# Antibody mutations against a PTS EIIA domain

A glutamate on a β-strand offers a binder two kinds of partner: a charged side chain and a stretch of backbone able to hydrogen-bond. One such residue lay in the site studied here, on the PTS EIIA type-4 domain-containing protein from Sulfobacillus, beside a helix rich in acidic residues.

Target sequence: MTGILLVSHSKQLAEGLAQLLHGVAGEDLLIETVGGMKTLGVDATMVLEGVDDLTDLGCTTILIFGDLGSAFLAAETARDLMQGSVDIRVVDAPFVEGSLAACMVLSMGSSAEEAITAAEEAYQIRKR

Starting antibody Fv: VH: DVQLQESGPGLVKPSQSLSLTCTVTGYSITSDRYNNWIRQFPGNELEWMGYIDSDGDTYYNPSLKSRISITRDTSKNQFFLQLNPVTTEDTATYYCARTLTSIALFLYWGQGTLVTVSA VL: DIKMTQSPSLMSASPGEKVTMTCSASSSISSVYWYQQKPRSSPKPWIYLTSKLVSGVPARFSGSGSGTSYSLTISSMEAEDAATYYCQQGDSYPLTFGAGTKLEIK

Predicted starting complex, target first:
């Protein structure tokens, strides 16, 4: 089972995105969020907690999306600390457009690899 | 690995205060999850008592609101239950448990501690 | 408060039998959670979001339902499945549990 982990400096931003993804791509998608509450920021420990939660829920592959470059650093650090014990994919994609593209692909029953490709391609798509 | 462990007195007299500690390892209680107290009565009924969140904000079961206080010590990674005053009807096994923010599943539970309220 | 009602309160099954237990909510909910509890142990998360199995739960378990009516099914009873099962709603606070269905092996 593939899970989504949204990593943001702001927990509220990640939760708002999770609501959008569920509303557009389906309520049965497993999406977890990590981020700062009153104090903004995210670190590798917070990401590891989200990874552990998804793993205990039965995920074997976890796609991680980050809002800013330091969120990617925290996610990459968490992945490296796991040393391959879980299939963790830090997806180099726009936070909103990329995660939406991935969730749409997953909701259709497609593979995690197809979801990653769709998410990465979102960098090429302009709003105008 | 995530672990929660309850500790505190197993015997409390009526009209006194029940105080329990949950000691957490494997995650920070300041993370963006909810830290809960749940009790199980001798007839096996489960009751959610309340939570404390990452910001230290609390939410309590209305049935307990006048008697319950949940607090924390972030430096020790512990959170606490206080129930005051107690009666014999508060005799139960008390659990600390963690929910996720995205789903209301109690994913991690402590082992539980029996508290008997008896004269 | 949303009241969760489980039925039956007690049931028995022989090895290999199909087991179905039910959980009803006093008002419509979006999903249900299930816990397994054995004597002298804490409840264990078992099924979440109505139908998804927690890691390590045997594939013979399934969950279904919608609205106010939900069920847990064991396709083929095994001795290790003897336990009490609780349902829980997560739609509104206070979060509430059913009274449990105790499942015994014959």
């Amino acid at each position: 089972m593939t899970g989504i982990l949204l990593v943001s400096h702001s927990k509220q931003l990640a939760e708002g995105l999770a609501q959008l993804l569920h509303g557009v791509a389906g309520e049965d998608l497993l999406i977890e969020t990590v981020g700062g509450m009153k104090t903004l920021g995210v670190d590798a420990t917070m990401v590891l907690e989200g990874v552990d939660d998804l793993t205990d829920l039965g995920c074997t592959t976890i796609l991680i999306f980050g809002d800013l470059g330091s969120a990617f650093l925290a996610a990459e650090t968490a992945r490296d600390l796991m040393q391959g014990s879980v299939d963790i994919r830090v997806v180099d994609a726009p936070f909103v457009e990329g995660s939406l593209a991935a969730c749409m692909v997953l909701s259709m029953g497609s593979s995690a690899e197809e979801a990653i490709t769709a998410a990465e391609e979102a960098y090429q798509i302009r709003k105008r | 690995d995530v672990q929660l462990q309850e500790s505190g007195p197993g015997l409390v007299k009526p009209s006194q205060s029940l105080s329990l500690t949950c000691t957490v390892t494997g995650y920070s209680i300041t993370s963006d999850r909810y830290n809960n107290w749940i009790r199980q009565f001798p007839g096996n009924e489960l009751e959610w008592m309340g939570y404390i969140d990452s910001d230290g904000d609390t939410y309590y079961n209305p049935s307990l609101k006048s008697r319950i206080s949940i607090t924390r010590d972030t430096s020790k990674n512990q959170f606490f239950l206080q129930l005051n005053p107690v009666t014999t009807e508060d005799t139960a096994t008390y659990y600390c448990a963690r929910t996720l923010t995205s789903i209301a599943l109690f994913l991690y539970w402590g082992q539980g501690t029996l508290v008997t309220v008896s004269a | 408060d949303i009241k969760m009602t489980q039925s039956p309160s007690l049931m028995s099954a022989s090895p290999g039998e199909k087991v179905t237990m039910t959980c009803s909510a006093s008002s419509s909910i979006s999903s249900v959670y299930w816990y397994q509890q054995k004597p002298r142990s804490s409840p264990k998360p078992w099924i979440y979001l109505t139908s998804k199995l927690v890691s390590g739960v045997p594939a013979r378990f399934s969950g279904s339902g919608s609205g106010t009516s939900y069920s847990l099914t064991i396709s083929s009873m095994e001795a290790e499945d003897a336990a009490t099962y609780y349902c829980q709603q997560g739609d509104s606070y206070p979060l509430t549990f059913g009274a449990g269905t105790k499942l015994e092996i014959k």

Residues marked HC or LC belong to the antibody's heavy or light chain, numbered sequentially along each; unmarked residues belong to the target. All structures and outcomes here came from computation, and no affinity was measured. Each round was compared with the working design, the best found up to then.

## Round 1: HC Leu100Thr

HC Leu100, in CDR-H3, packed against Glu32, Asp53 and Leu57. With threonine there, predicted binding was stronger, and the mutation was kept.

HC Thr100 hydrogen-bonded to Glu32, while HC Thr101 gained bonds to Glu32 and the Thr33 backbone, though HC Arg33 lost its salt bridge to Glu32. A small hydroxyl side chain probably suited the two nearby carboxylates better than a hydrocarbon did.

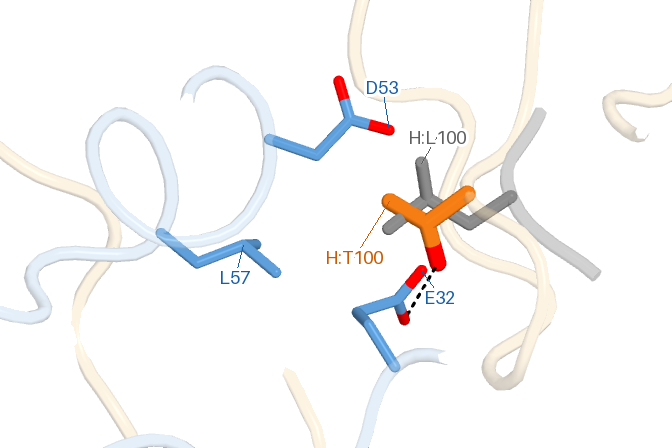
HC Leu100Thr beside Glu32, Asp53 and Leu57, with the old side chain gray, the new one orange and target residues blue. Here and below, any dashes link polar atoms that lie close in one sampled model; the discussion ignores those that don't recur across predictions.

## Round 2: HC Thr101Ser and HC Ile103Leu

HC Thr101 touched Lys11 and hydrogen-bonded to Glu32 and Thr33; HC Ile103 lay against Leu57. The double mutant ranked higher and became the working design.

HC Ser101 kept the hydrogen bonds without touching Lys11, and HC Leu103 still met Leu57. These contacts did not explain the gain, and neither mutation could be credited alone.

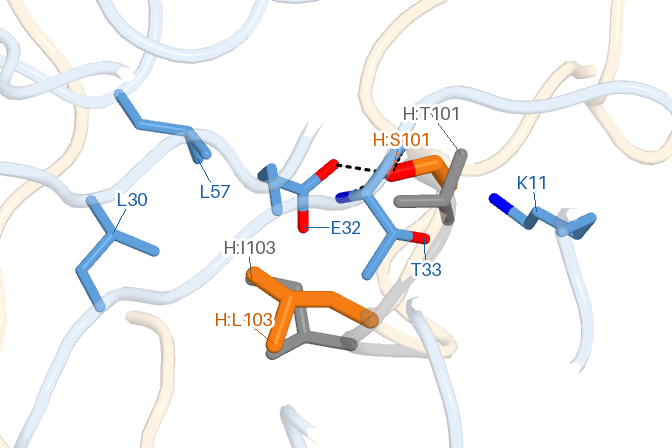
HC Thr101Ser and HC Ile103Leu with Lys11, Leu30, Glu32, Thr33 and Leu57.

## Round 3: HC Ser101Arg and HC Leu107Pro

HC Ser101 bonded to the strand at Glu32 and Thr33, while HC Leu107 rested on Asp53 and Asp56. This variant was far less likely to bind, by the model, and was dropped.

No reliable complex emerged. Arginine may have been too large to fit against the strand, or proline may have distorted CDR-H3.

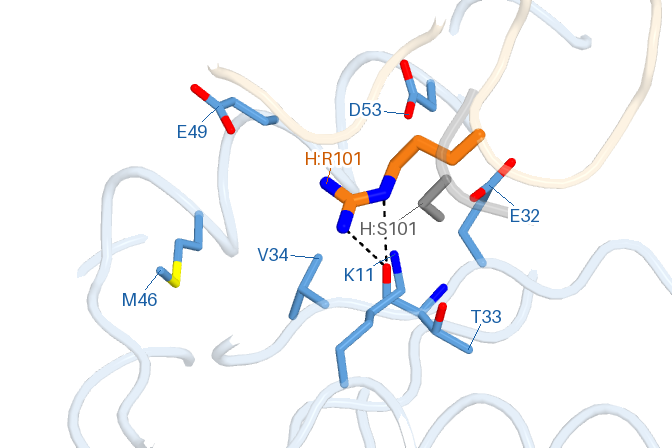
HC Ser101Arg among Lys11, Glu32, Thr33, Val34, Glu49 and Asp53.

## Round 4: HC Arg33Tyr and HC Ser101Gln

HC Arg33, in CDR-H1, formed a salt bridge with Asp53 but sat near the like-charged Lys11. HC Ser101 held the strand as before. The predicted effect was strongly negative, so neither mutation was retained.

The model could not place this antibody with confidence. Removing the charge that paired with Asp53 and crowding HC position 101 were both plausible causes.

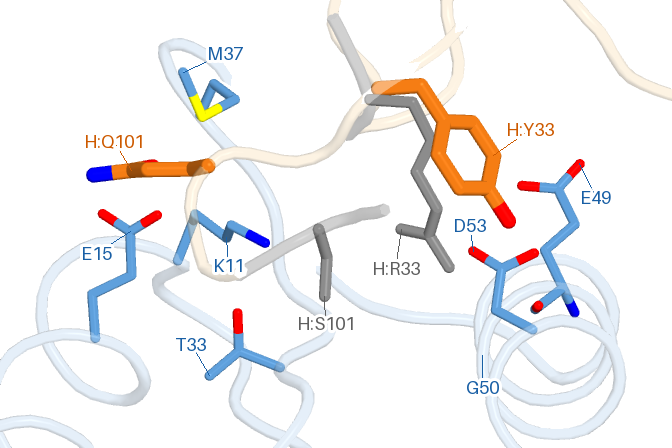
HC Arg33Tyr and HC Ser101Gln, overlaid on the working design's pose, near Lys11, Thr33, Glu49 and Asp53.

## Round 5: HC Asp32Asn and HC Asn35Tyr

HC Asp32 made a salt bridge with Lys11, touched Met37 and bonded to the Gly35 backbone. HC Asn35 had no steady target contact. The variant was expected to be a stronger binder, and both mutations were carried forward.

HC Asn32 hydrogen-bonded to Thr33 and packed on Lys11 and Val34, whereas HC Tyr35 only grazed Glu49. HC Tyr27 newly reached Thr45 and Leu48. CDR-H1 may have settled more favorably, though the two mutations' shares were unknown.

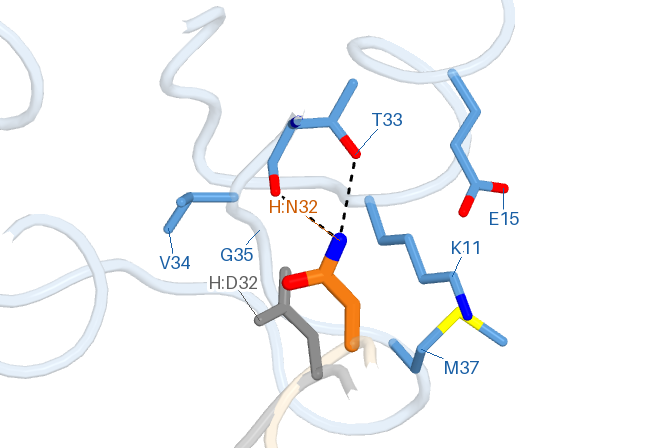
HC Asp32Asn with Lys11, Thr33, Val34, Gly35 and Met37.

## Round 6: HC Asn32Arg and HC Leu107Ser

HC Asn32 contacted Lys11, Thr33 and Val34, and HC Leu107 covered Asp53, Asp56 and Leu57. Predicted binding was much weaker, and the working design stood.

The binding pose became uncertain. Arginine would have put a long cation beside Lys11, and serine would have covered less of the helix; either might have been responsible.

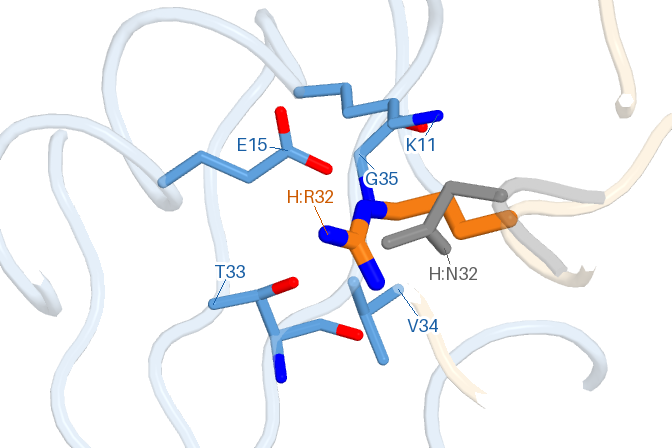
HC Asn32Arg, overlaid on the working design's pose, near Lys11, Glu15, Thr33 and Val34.

## Round 7: HC Asn32Asp and HC Ser102Thr

HC Asn32 bonded to Thr33, and HC Ser102 to Glu32 and the Ile31 backbone. The pair ranked about level with the working design and was not adopted.

HC Asp32 regained the Lys11 salt bridge but lay near the like-charged Glu49, perhaps an even trade. HC Thr102 preserved serine's bonds and added packing on Ile31 and Glu32.

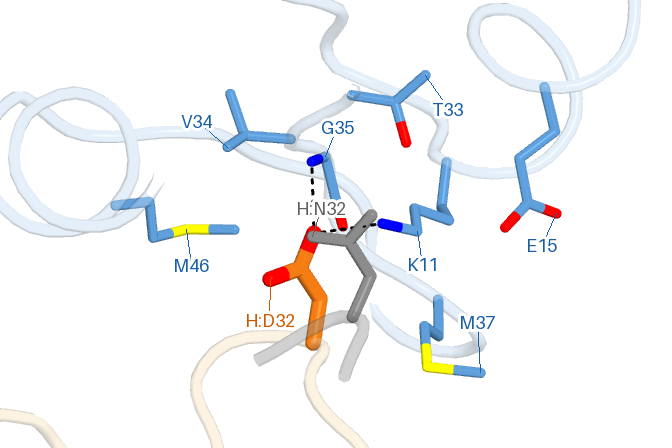
HC Asn32Asp near Lys11, Thr33, Gly35 and Met46.

## Round 8: HC Ser102Thr and LC Ile29Leu

HC Ser102 bonded to Ile31 and Glu32, while LC Ile29, in CDR-L1, made no lasting target contact. The predicted effect was essentially neutral, and neither mutation was kept.

Threonine again bonded to both residues, and LC Leu29 stayed out of the interface. HC position 102 thus seemed to accept either hydroxyl residue, which suggested that the return to aspartate in round 7 had also mattered little.

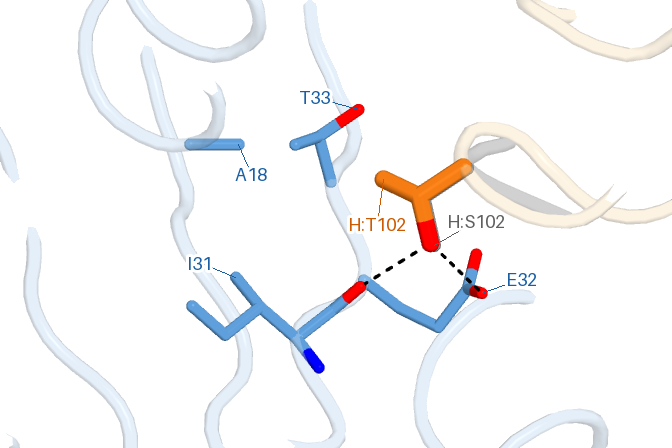
HC Ser102Thr beside Ala18, Ile31, Glu32 and Thr33.

## Round 9: LC Tyr48Ile

LC Tyr48, a framework residue, packed on Leu30 and Leu57 and hydrogen-bonded to the Leu57 backbone. The mutant ranked far lower and was set aside.

Isoleucine retained only the packing on Leu57, and HC Asn32 lost its bonds to Thr33. Tyrosine probably fitted because its ring spanned both leucines while also supplying a hydrogen bond.

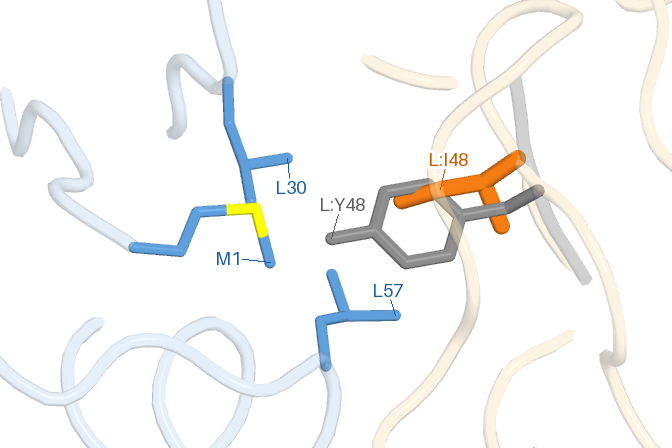
LC Tyr48Ile with Met1, Leu30 and Leu57.

## Round 10: HC Thr100Tyr and HC Tyr108Lys

HC Thr100 bonded to Glu32; HC Tyr108 bonded to Asp53 and Asp56 and packed on the latter. A much weaker binder was expected from these mutations, and they were discarded.

HC Tyr100 packed on Glu32, Asp53 and Leu57 without the hydrogen bond, much as the original leucine had. HC Lys108 formed a salt bridge with Asp56 but lost Asp53. The added charge pair apparently could not offset the combined losses.

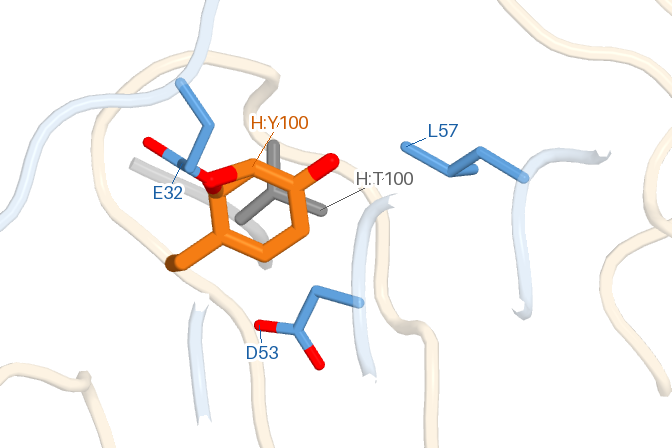
HC Thr100Tyr against Glu32, Asp53 and Leu57.

## Round 11: HC Asp55Met and HC Arg98His

HC Asp55, in CDR-H2, lay against Lys38, and HC Arg98, in CDR-H3, formed salt bridges with Glu49 and Asp53. By the model, binding became far less likely, so the working design was unchanged.

No dependable pose was found. Each mutation removed a charge complementary to its target neighbors, and this round could not separate them.

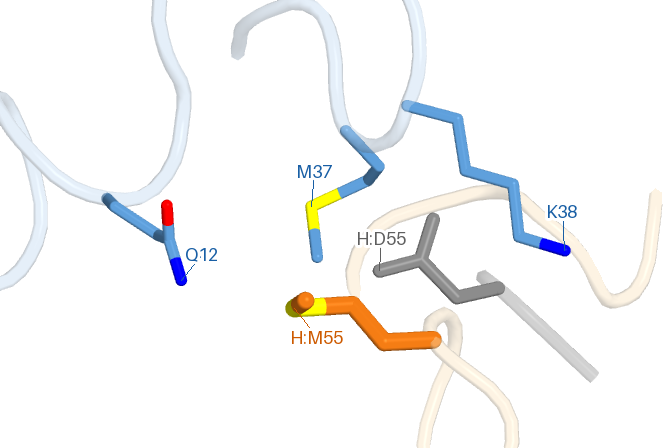
HC Asp55Met near Gln12, Met37 and Lys38.

## Round 12: LC Leu53Val and LC Ser55Gly

In CDR-L2, LC Leu53 brushed Leu57 and Gly58, while LC Ser55 packed on Asp56 and shared a backbone hydrogen bond with it. Predicted binding was about the same, and the variant was not taken up.

Valine still brushed Leu57, and glycine kept the backbone bond, which needs no side chain. That probably explained the tolerance.

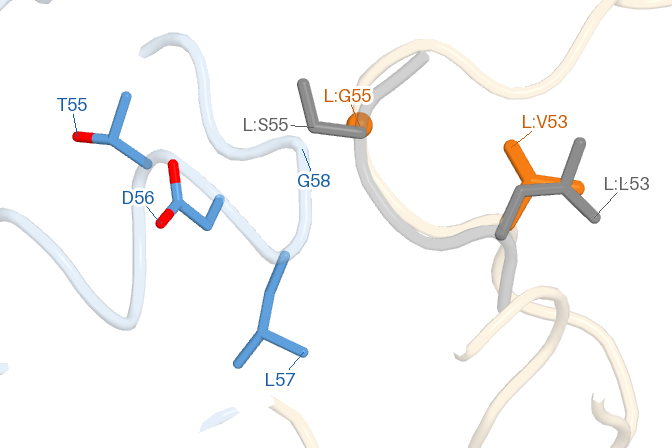
LC Leu53Val and LC Ser55Gly alongside Thr55, Asp56, Leu57 and Gly58.

## Round 13: HC Ser54Leu

HC Ser54, in CDR-H2, touched Met37. Leucine had a negative predicted effect, so serine stayed.

HC Leu54 also touched Met37, but HC Arg33 and HC Ser101 each lost a contact with Thr33, and HC Leu107 left Leu57. The extra bulk may have shifted the antibody, although the local contacts gave no clear reason.

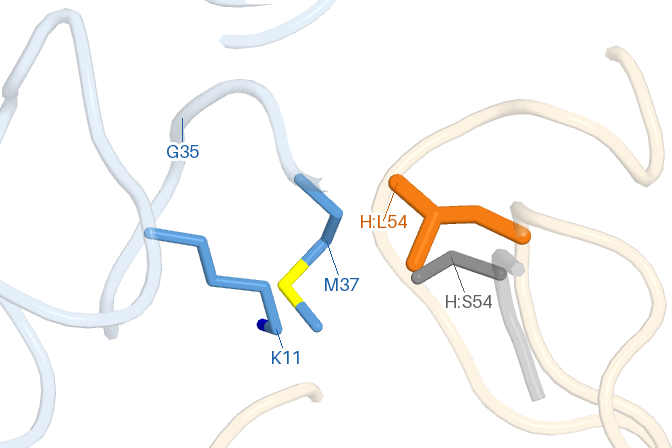
HC Ser54Leu with Lys11, Gly35 and Met37.

## Round 14: HC Arg98His

HC Arg98, the partner of Glu49 and Asp53, was now mutated alone. Predicted binding was far weaker, and arginine was retained.

Again the model found no convincing complex. Histidine, shorter and mostly uncharged, presumably could not bridge the two carboxylates. This mutation was enough to account for round 11, leaving the effect of HC Asp55Met unknown.

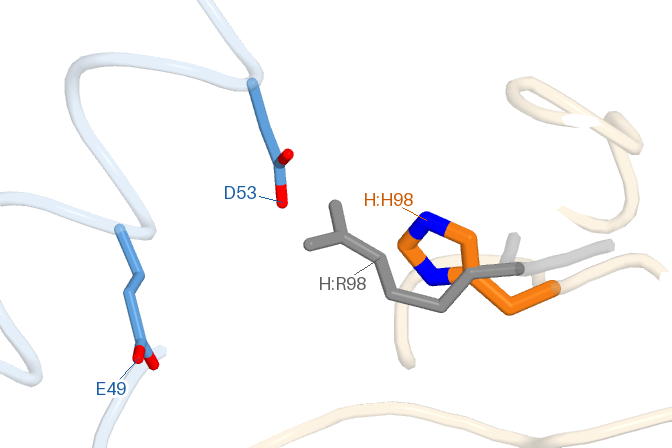
HC Arg98His beside Glu49 and Asp53.

## Round 15: LC Tyr48Leu and LC Lys52Gly

LC Tyr48 contacted Leu30 and Leu57. LC Lys52, in CDR-L2, packed on Met1 and Asp28 and bonded to the Asp28 backbone. The double mutant ranked much lower and was not kept.

LC Leu48 touched only Leu57, and LC Gly52 lost steady contact with the target. Given round 9, losing tyrosine might have sufficed, so the lysine's contribution remained unresolved.

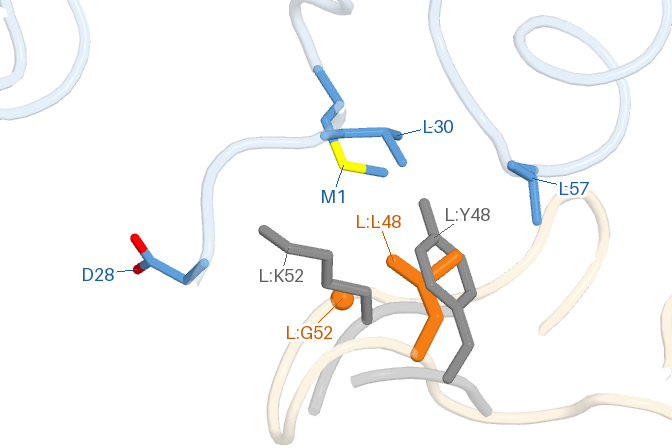
LC Tyr48Leu and LC Lys52Gly with Met1, Asp28, Leu30 and Leu57.

## What the predictions favored

The best design came from round 5 and carried HC Asp32Asn, Asn35Tyr, Leu100Thr, Thr101Ser and Ile103Leu. It ranked far higher than the starting antibody, with a confidently modelled interface.

Final sequences: VH: DVQLQESGPGLVKPSQSLSLTCTVTGYSITSNRYYNWIRQFPGNELEWMGYIDSDGDTYYNPSLKSRISITRDTSKNQFFLQLNPVTTEDTATYYCARTTSSLALFLYWGQGTLVTVSA VL: DIKMTQSPSLMSASPGEKVTMTCSASSSISSVYWYQQKPRSSPKPWIYLTSKLVSGVPARFSGSGSGTSYSLTISSMEAEDAATYYCQQGDSYPLTFGAGTKLEIK

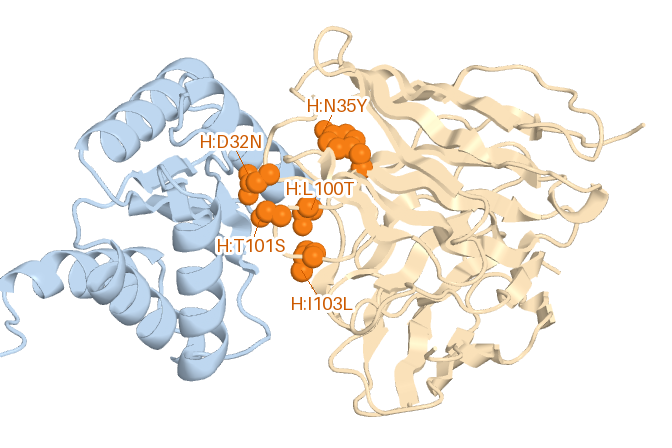
The whole final complex, with the target pale blue, the antibody pale orange and side chains that differ from the start as orange spheres.

Along the strand from Ile31 to Thr33, the predictions favored small hydroxyl residues: threonine at HC 100, serine at HC 101, and serine or threonine at HC 102. Asparagine or aspartate appeared acceptable at HC 32. The acidic helix was best served by HC Arg98 bridging Glu49 and Asp53, and the patch of Leu30 and Leu57 by LC Tyr48. HC Arg33, Leu107 and Tyr108 also met the helix and seemed worth keeping, though none was mutated alone.

The clearest things to avoid were histidine at HC 98, an aliphatic residue at LC 48 and, less severely, leucine at HC 54. Large side chains at HC 32, 100 and 101 were also suspect, although much of that evidence came from paired mutations.